The target is an RWD domain-containing protein from Protostomia.

Target sequence: MACLARLKEDIRVLETAFPRVHNRFQVLTATVDELTCRFIGRNGEKFDVQANITETYPQTAPIWFSDSEDASTLGIVGELANTKPEQFNILYQTKLLIEGYADSMI

Starting nanobody, numbered sequentially along the chain: EVQLQASGGGLVQAGGSLRLSCAASGRTDRIFMMAWFRQAPGKEREFVTAINFSGSRTSYTDSVKGRFTISRDNAKNTVYLEMNSLKPEDTAVYYCATASNLSYSGGGEPEVYDYWGQGTQVTVSS

Backbone model:
């Protein structure tokens, strides 16, 4: 709970960086509990990933998940579980997510 | 806006070593790729090396492979270039650059980069 102000600022920064009209990565919804993000692939393919944000943010990482069975998505979500405490903030986490997708499409 | 300050250049004898640093400030939240380019007198600026945000991918121009190493410290928003076995042909102004967008290529095209430092002179004497 002491981190709610930090989370609200991080959400504001994230939505400014990646609006719904962004051509590569879009924050579709962002609340203090939840993110929904969309990566736009090389051919316009859409990859949606969700996160639950915990009450102890950023001392604990978001819990990322997807309904997709896409192998790249499952791999990227798995790698986000291996981050370190200084990387738990959503600004860092989304950069890792974006780059993971981009790297899988090279 | 991102501001880049390159440092660490100087005069060194052939076979010597130097370590360049480039610190980013300002809107660093959007930086993905960081790179080094160089420009010798009378020549076009050329790609030297690049590193992605996570550090998992690096690329090098052929003439520096095995001699130069790029690294970055995301906590300090700083990119480094360790240069070993320096040759007179490495004499140039070295520029750091950053990109706020992802590249599907290796990042060797200067058009990928949004922000550029003022450069630091490296002079390698024979």
């Amino acid at each position: 709970m002491a981190c709610l102000a930090r989370l609200k600022e991080d959400i504001r920064v994230l939505e400014t960086a990646f609006p719904r009209v962004h051509n590569r990565f879009q924050v579709l919804t962002a609340t203090v509990d939840e993110l929904t993000c969309r990566f736009i692939g090389r051919n316009g393919e859409k990859f949606d990933v969700q996160a639950n944000i915990t009450e102890t943010y950023p001392q604990t990482a978001p819990i990322w998940f997807s309904d997709s069975e896409d192998a790249s998505t499952l791999g990227i979500v798995g790698e986000l579980a291996n981050t370190k405490p200084e990387q738990f903030n959503i600004l860092y986490q989304t950069k890792l997510l974006i780059e993971g997708y981009a790297d899988s499409m090279i | 806006e991102v501001q880049l300050q390159a440092s660490g250049g100087g005069l060194v004898q052939a076979g010597g070593s130097l370590r360049l640093s480039c610190a980013a400030s300002g809107r660093t939240d959007r930086i993905f790729m960081m790179a080094w380019f160089r420009q010798a007198p009378g020549k076009e600026r050329e790609f030297v090396t690049a590193i992605n945000f996570s550090g998992s991918r690096t690329s090098y121009t052929d003439s520096v492979k095995g001699r130069f190493t790029i690294s970055r410290d995301n906590a300090k928003n700083t990119v480094y270039l360790e240069m070993n076995s320096l040759k007179p042909e490495d004499t140039a102004v070295y520029y750091c650059a950053t990109a706020s967008n992802l590249s599907y290529s290796g990042g060797g095209e200067p058009e990928v980069y949004d922000y550029w430092g003022q450069g630091t002179q490296v002079t390698v004497s024979s």

Every structure and binding outcome described here is computed rather than measured.

What does F53S do to the starting design? In the binder's CDR2, Phe53 rests against target Tyr92, Lys95 and Leu96, and its backbone hydrogen-bonds to Glu99.

Prediction: Affinity is much lower, and the starting design remains the incumbent. No reliable binding pose emerges, probably because serine cannot cover the helix surface that the ring occupies.

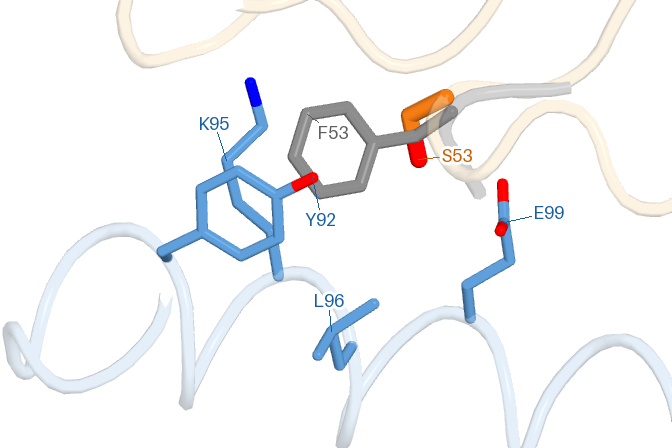
F53S laid onto the earlier pose, with the old side chain gray, the new one orange, and target Tyr92, Lys95, Leu96 and Glu99 blue. Dashes in these pictures mark polar contacts in a single prediction; the description keeps to bonds found in a majority of the models.

How does R30I fare in CDR1, where Arg30 lies against target Ala17?

Prediction: It is expected to help, and the variant becomes the incumbent. Ile30 only grazes Ala17, so the contacts do not explain the gain.

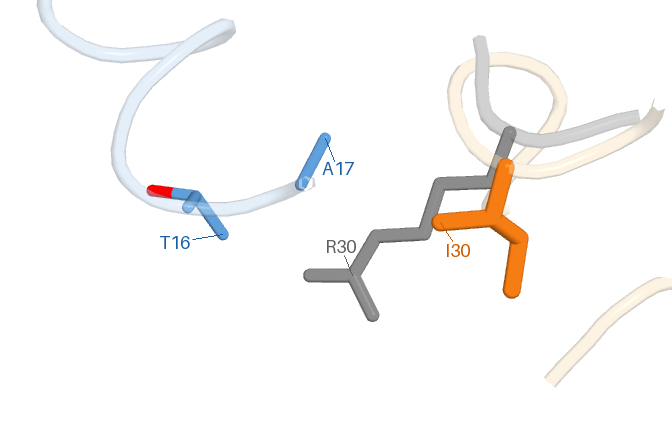
R30I beside target Thr16 and Ala17.

With Ile30 in place, what does F53S do? Phe53 still meets target Tyr92, Lys95, Leu96 and Glu99.

Prediction: The mutation is predicted to diminish binding sharply and is discarded. Again the binder cannot be placed reliably, suggesting that Ile30 does not make up for the missing ring.

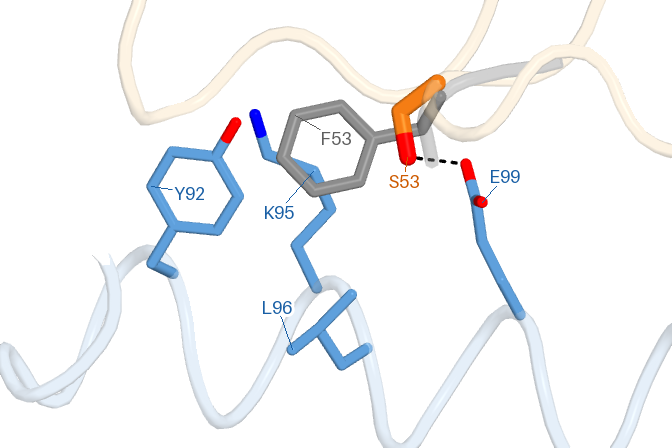
F53S near target Tyr92, Lys95, Leu96 and Glu99.

What about F53Y, which adds a hydroxyl to the ring lying on target Tyr92, Lys95 and Leu96?

Prediction: Expected affinity is much lower, so Phe53 stays. Tyrosine keeps the same contacts, which leaves the loss unexplained, though partly burying a polar hydroxyl may be costly.

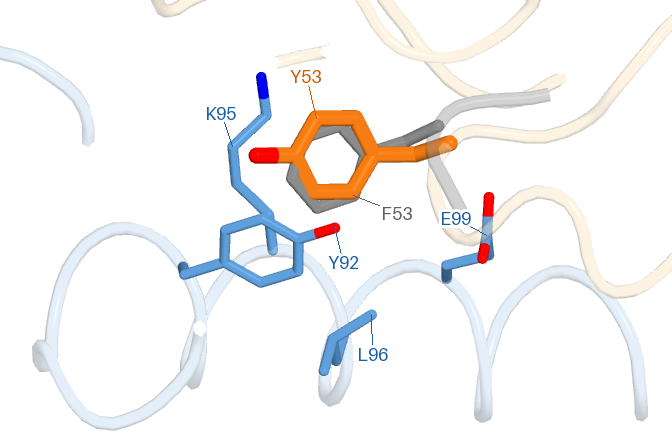
F53Y among target Tyr92, Lys95, Leu96 and Glu99.

How does F53L fare, offering the same target patch an aliphatic side chain?

Prediction: It is expected to hurt badly and is dropped. No convincing pose is found, so the patch seems to need phenylalanine's size and flat shape as well as its hydrophobicity.

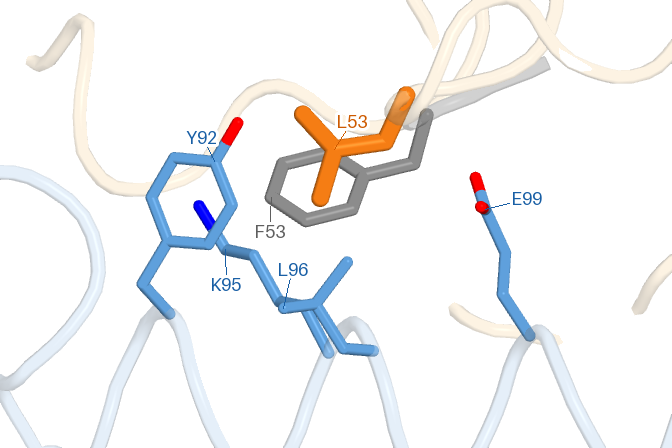
F53L with target Tyr92, Lys95, Leu96 and Glu99.

What happens with S54T in CDR2? Ser54 hydrogen-bonds to target Glu99 through both backbone and side chain.

Prediction: Modelled affinity is far lower, and the incumbent stands. Thr54 keeps those bonds and presses against Glu99, while binder Arg57 stops lying against target Asp103. The extra methyl may crowd the loop.

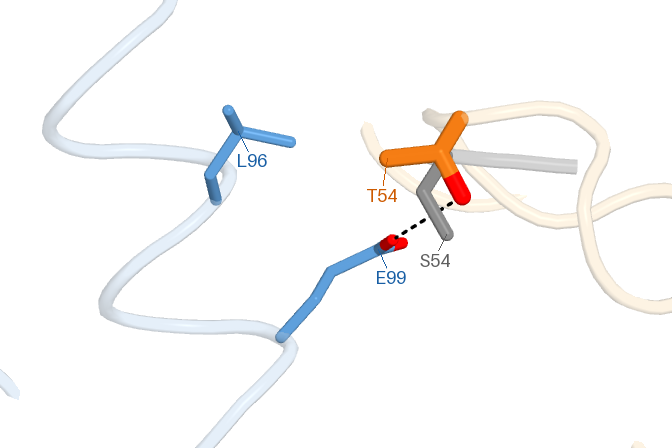
S54T beside target Leu96 and Glu99.

What does R27Q/S54I do? Arg27 in CDR1 brushes target Thr16 and Ala17, while Ser54 bonds to target Glu99.

Prediction: The pair is predicted to diminish binding greatly and is set aside. Gln27 has no lasting contact, and Ile54 touches Glu99 but retains only the backbone bond. Binder Arg57 loses its packing with target Asp103, and framework Asn74 its bond to target Tyr92. Branching at 54 may again be responsible, though the mutations are not separated.

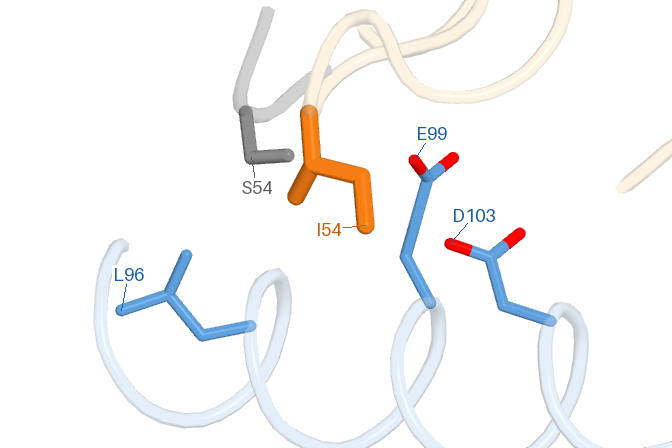
S54I near target Leu96, Glu99 and Asp103.

How does I31L/R57N compare? The backbone of CDR1's Ile31 bonds to target Lys95, and CDR2's Arg57 lies against target Asp103 in a salt bridge.

Prediction: Computed affinity is lower, and neither mutation is kept. Leu31 preserves the backbone bond and binder Thr28 adds its own to Lys95, but Asn57 has no stable partner. The lost salt bridge is a plausible cause, although Leu31 could contribute.

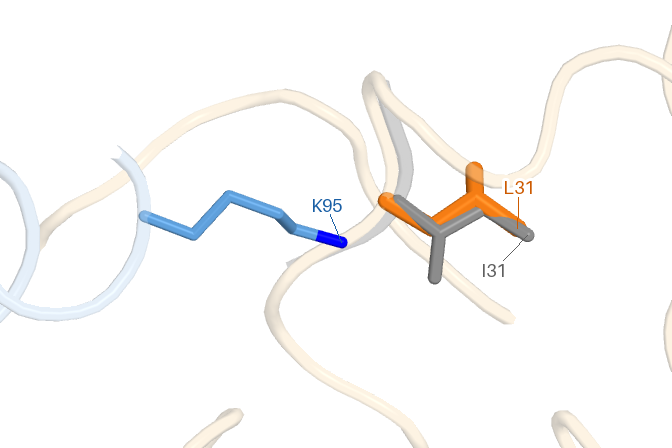
I31L next to target Lys95.

What follows from N52F/Y104F? Asn52 in CDR2 touches and hydrogen-bonds to target Glu99. Tyr104 in CDR3 bonds to target Arg24 and rests on it, Ala102 and Met105.

Prediction: Together they are expected to hurt severely, so the incumbent holds. The variant has no dependable pose. Each mutation removes a hydrogen-bonding group and Phe52 adds bulk, so either could be responsible.

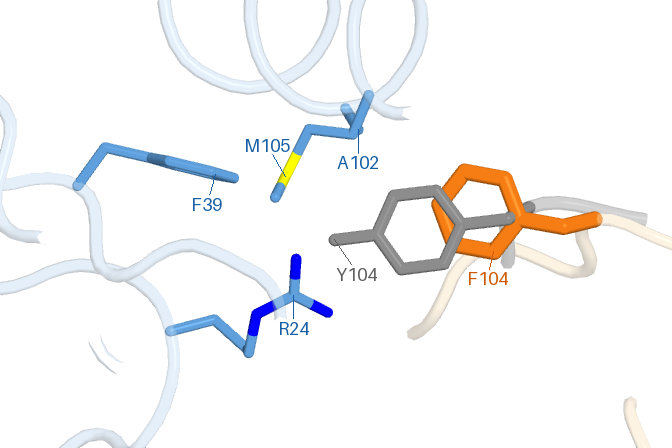
Y104F overlaid on the earlier pose, with target Arg24, Phe39, Ala102 and Met105.

What about F32Y/F53V? Phe32 in CDR1 nestles against target Phe18, Lys95 and Ile98, while Phe53 covers target Tyr92, Lys95 and Leu96.

Prediction: Affinity is expected to be much lower, and both phenylalanines stay. The pose becomes uncertain. This fits the other replacements of Phe53, but a hydroxyl in the largely nonpolar surroundings of position 32 may also matter.

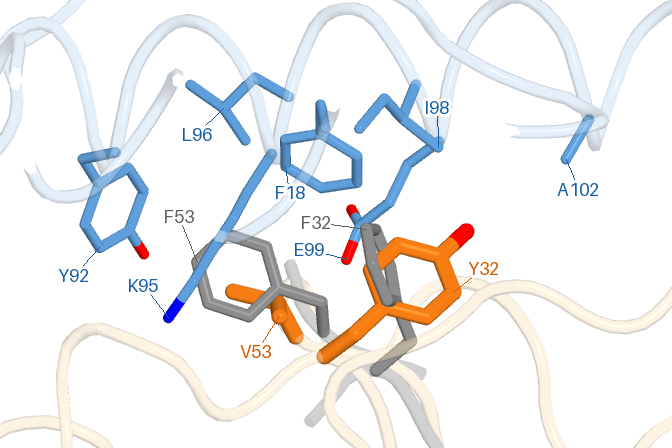
F32Y/F53V with target residues including Phe18, Tyr92, Lys95, Leu96 and Ile98.

How does F53R/Y104K fare? Positive charges replace the rings that contact target Tyr92, Lys95 and Leu96 from CDR2, and Arg24, Ala102 and Met105 from CDR3.

Prediction: The variant is predicted to diminish binding steeply and is rejected. It finds no credible pose. Lost aromatic packing and repulsion from target Lys95 or Arg24 are both possible causes.

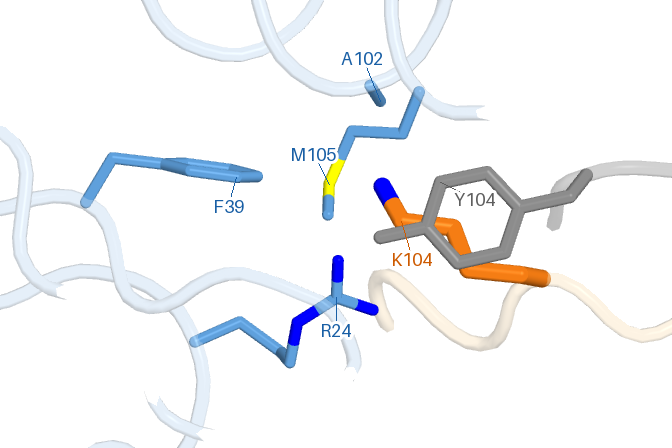
Y104K superposed on the earlier pose, near target Arg24, Phe39, Ala102 and Met105.

What does A99S do in CDR3, where the binder's Ala99 has no persistent target contact?

Prediction: It is predicted to boost binding and joins Ile30 in the incumbent. Ser99 has no persistent contact either, so any benefit is presumably indirect, perhaps through loop shape.

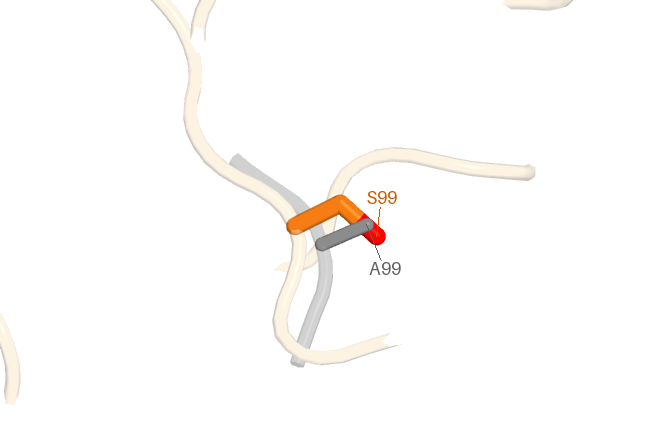
A99S, with no target residue close enough to draw.

What happens with D29Y/N52T? Asp29 in CDR1 touches target Val13, Ala17 and Leu91, and its backbone bonds to Lys95. Asn52 touches and bonds to target Glu99.

Prediction: Modelled affinity is higher, making this variant the incumbent. Tyr29 keeps the old contacts, adds packing against target Phe18 and Lys95, and hydrogen-bonds to Thr94. Thr52 still bonds to Glu99, and binder Ser103 gains a bond to target Arg24. A ring plausibly suits the mostly nonpolar patch better than a carboxylate, but this pair alone cannot assign the credit.

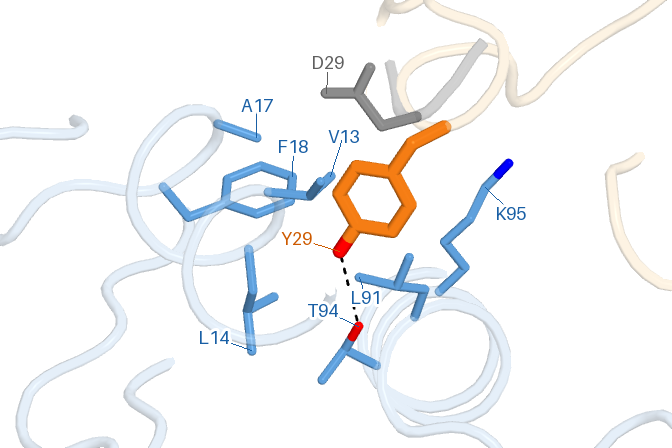
D29Y among target Val13, Ala17, Phe18, Leu91, Thr94 and Lys95.

What does Y29D do while Thr52 remains? Tyr29 spans the target from Val13, Ala17 and Phe18 to Leu91, Thr94 and Lys95.

Prediction: The reversal is expected to hurt greatly, so Tyr29 stays. Asp29 holds only Val13 and the backbone bond to Lys95. This isolates tyrosine's importance in the incumbent, probably as a bridge between target helices.

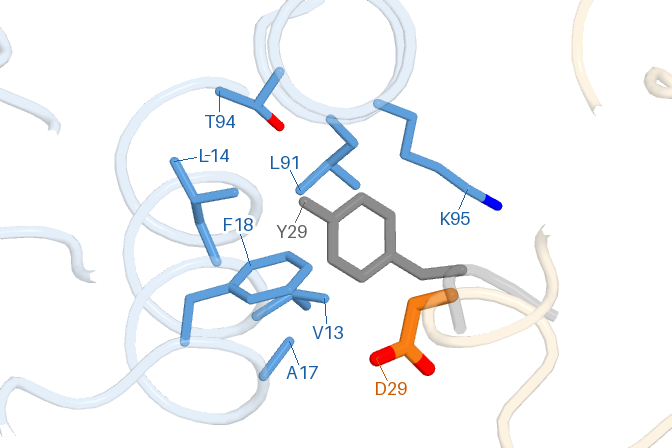
Y29D with target Val13, Ala17, Phe18, Leu91, Thr94 and Lys95.

How does F53Y fare in this incumbent, where Phe53 still sits on target Tyr92, Lys95 and Leu96?

Prediction: Computed affinity is lower, and the mutation is dropped. Tyr53 keeps the contacts and binder Tyr29 also reaches target Leu14, so contacts do not explain the loss. The hydroxyl is again the suspect.

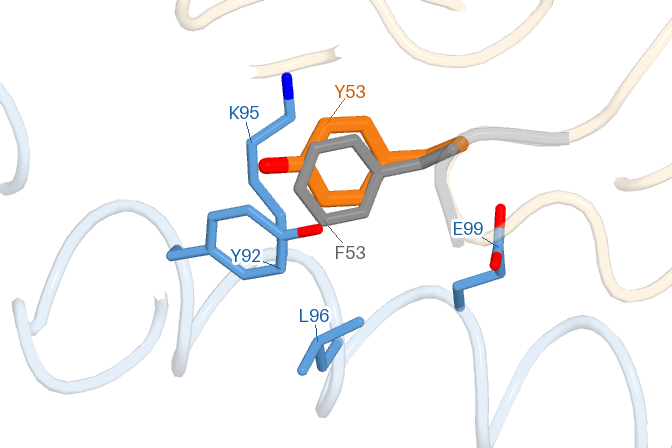
F53Y beside target Tyr92, Lys95, Leu96 and Glu99.

What about T28H/S54T? Thr28 in CDR1 skims target Lys95, and Ser54 bonds to target Glu99.

Prediction: The pair is predicted to diminish binding strongly, leaving the incumbent unchanged. His28 bonds to target Glu9 and Thr54 adds packing to its Glu99 bonds, but the binder shifts. Its Ile30 gains target Phe18 and Lys95 and its Tyr104 gains Ala102, while its Tyr29 loses Val13, Ala17 and the backbone bond to Lys95. S54T was unfavorable alone and may suffice to explain this.

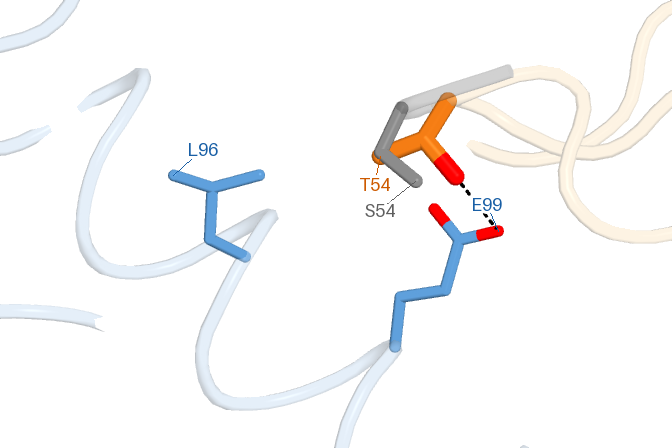
S54T near target Leu96 and Glu99.

What does R57D do? Binder Arg57 lies along target Asp103, forming a salt bridge and a hydrogen bond to its backbone.

Prediction: Expected affinity is far lower, so Arg57 is retained. No trustworthy pose remains, likely because a short, repelling acid replaces a long, complementary base.

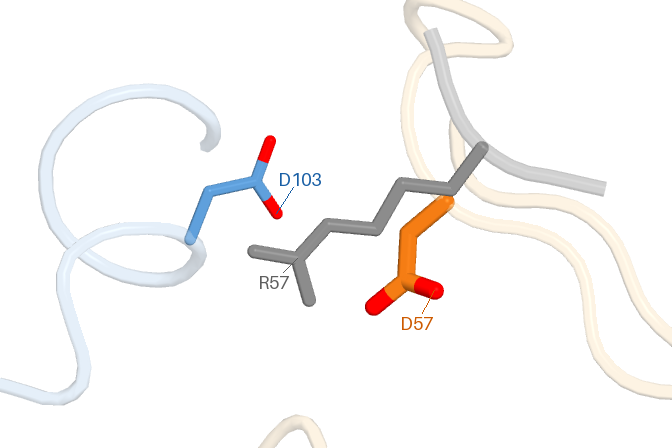
R57D beside target Asp103.

How does S56W fare in CDR2, where Ser56 only lightly contacts target Glu99 and Asp103?

Prediction: It is expected to hurt and is not adopted. Trp56 makes no sustained contact, so its bulk apparently adds nothing to the interface and may disturb the loop.

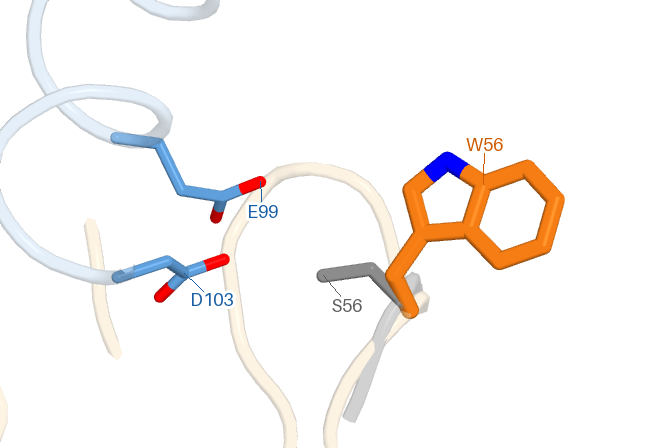
S56W near target Glu99 and Asp103.

What follows from Y29D/L102Y? Tyr29 covers the target patch around Ala17, Phe18 and Leu91, and Leu102 in CDR3 leans on target Phe18 and Ile98.

Prediction: Modelled affinity is much lower, and the incumbent stays. The binder repositions, with Asp29 keeping only target Val13 and the backbone bond to Lys95. Tyr102 touches target Ile98, Glu99 and Ala102 and bonds to Asp103 and, through its backbone, Arg24. Y29D could account for the loss, leaving the effect of L102Y unknown.

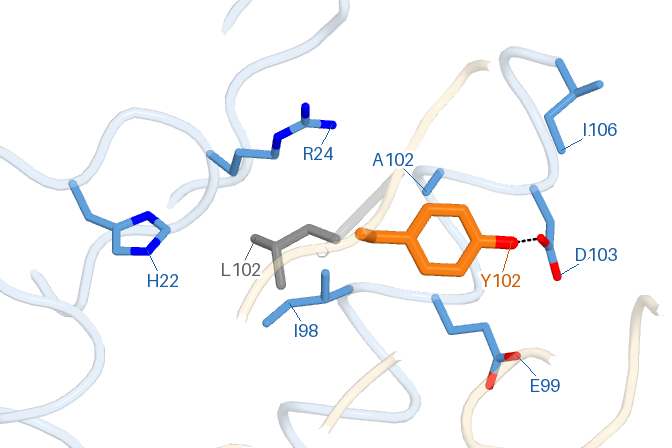
L102Y among target Arg24, Ile98, Glu99, Ala102 and Asp103.

The best design overall is D29Y/R30I/N52T/A99S, with a confidently modelled interface and much higher predicted affinity than the start.

Final sequence: EVQLQASGGGLVQAGGSLRLSCAASGRTYIIFMMAWFRQAPGKEREFVTAITFSGSRTSYTDSVKGRFTISRDNAKNTVYLEMNSLKPEDTAVYYCATSSNLSYSGGGEPEVYDYWGQGTQVTVSS

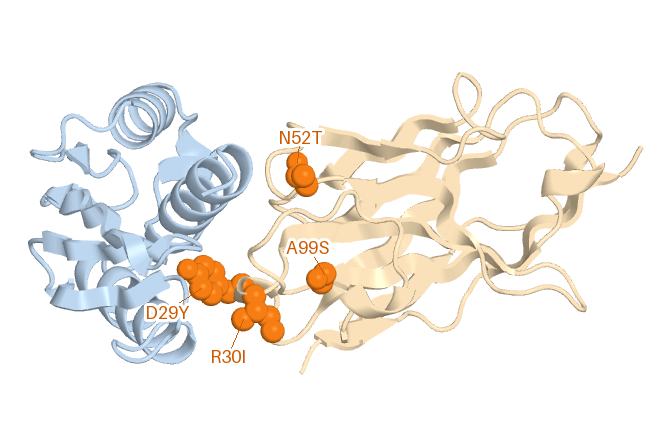
The final complex, with the target pale blue, the binder pale orange and the side chains that differ from the start as orange spheres.

The predictions favor a binder that grips the target helix running from Leu91 to Asp103. They call for tyrosine at binder position 29, reaching across to target Val13, Ala17 and Phe18, and phenylalanine at 53, against target Tyr92, Lys95 and Leu96. Small hydrogen-bonding residues, Thr52 and especially Ser54, suit target Glu99, and the positive Arg57 complements target Asp103. Binder Phe32 and Leu102 supply nonpolar contact with target Ile98, though neither is varied alone. Binder Ile30 and Ser99 are favored despite little or no contact.

The predictions disfavor acids at binder positions 29 and 57, branched side chains at 54, tryptophan at 56, and every tested replacement of Phe53, even a tyrosine that preserves its contacts.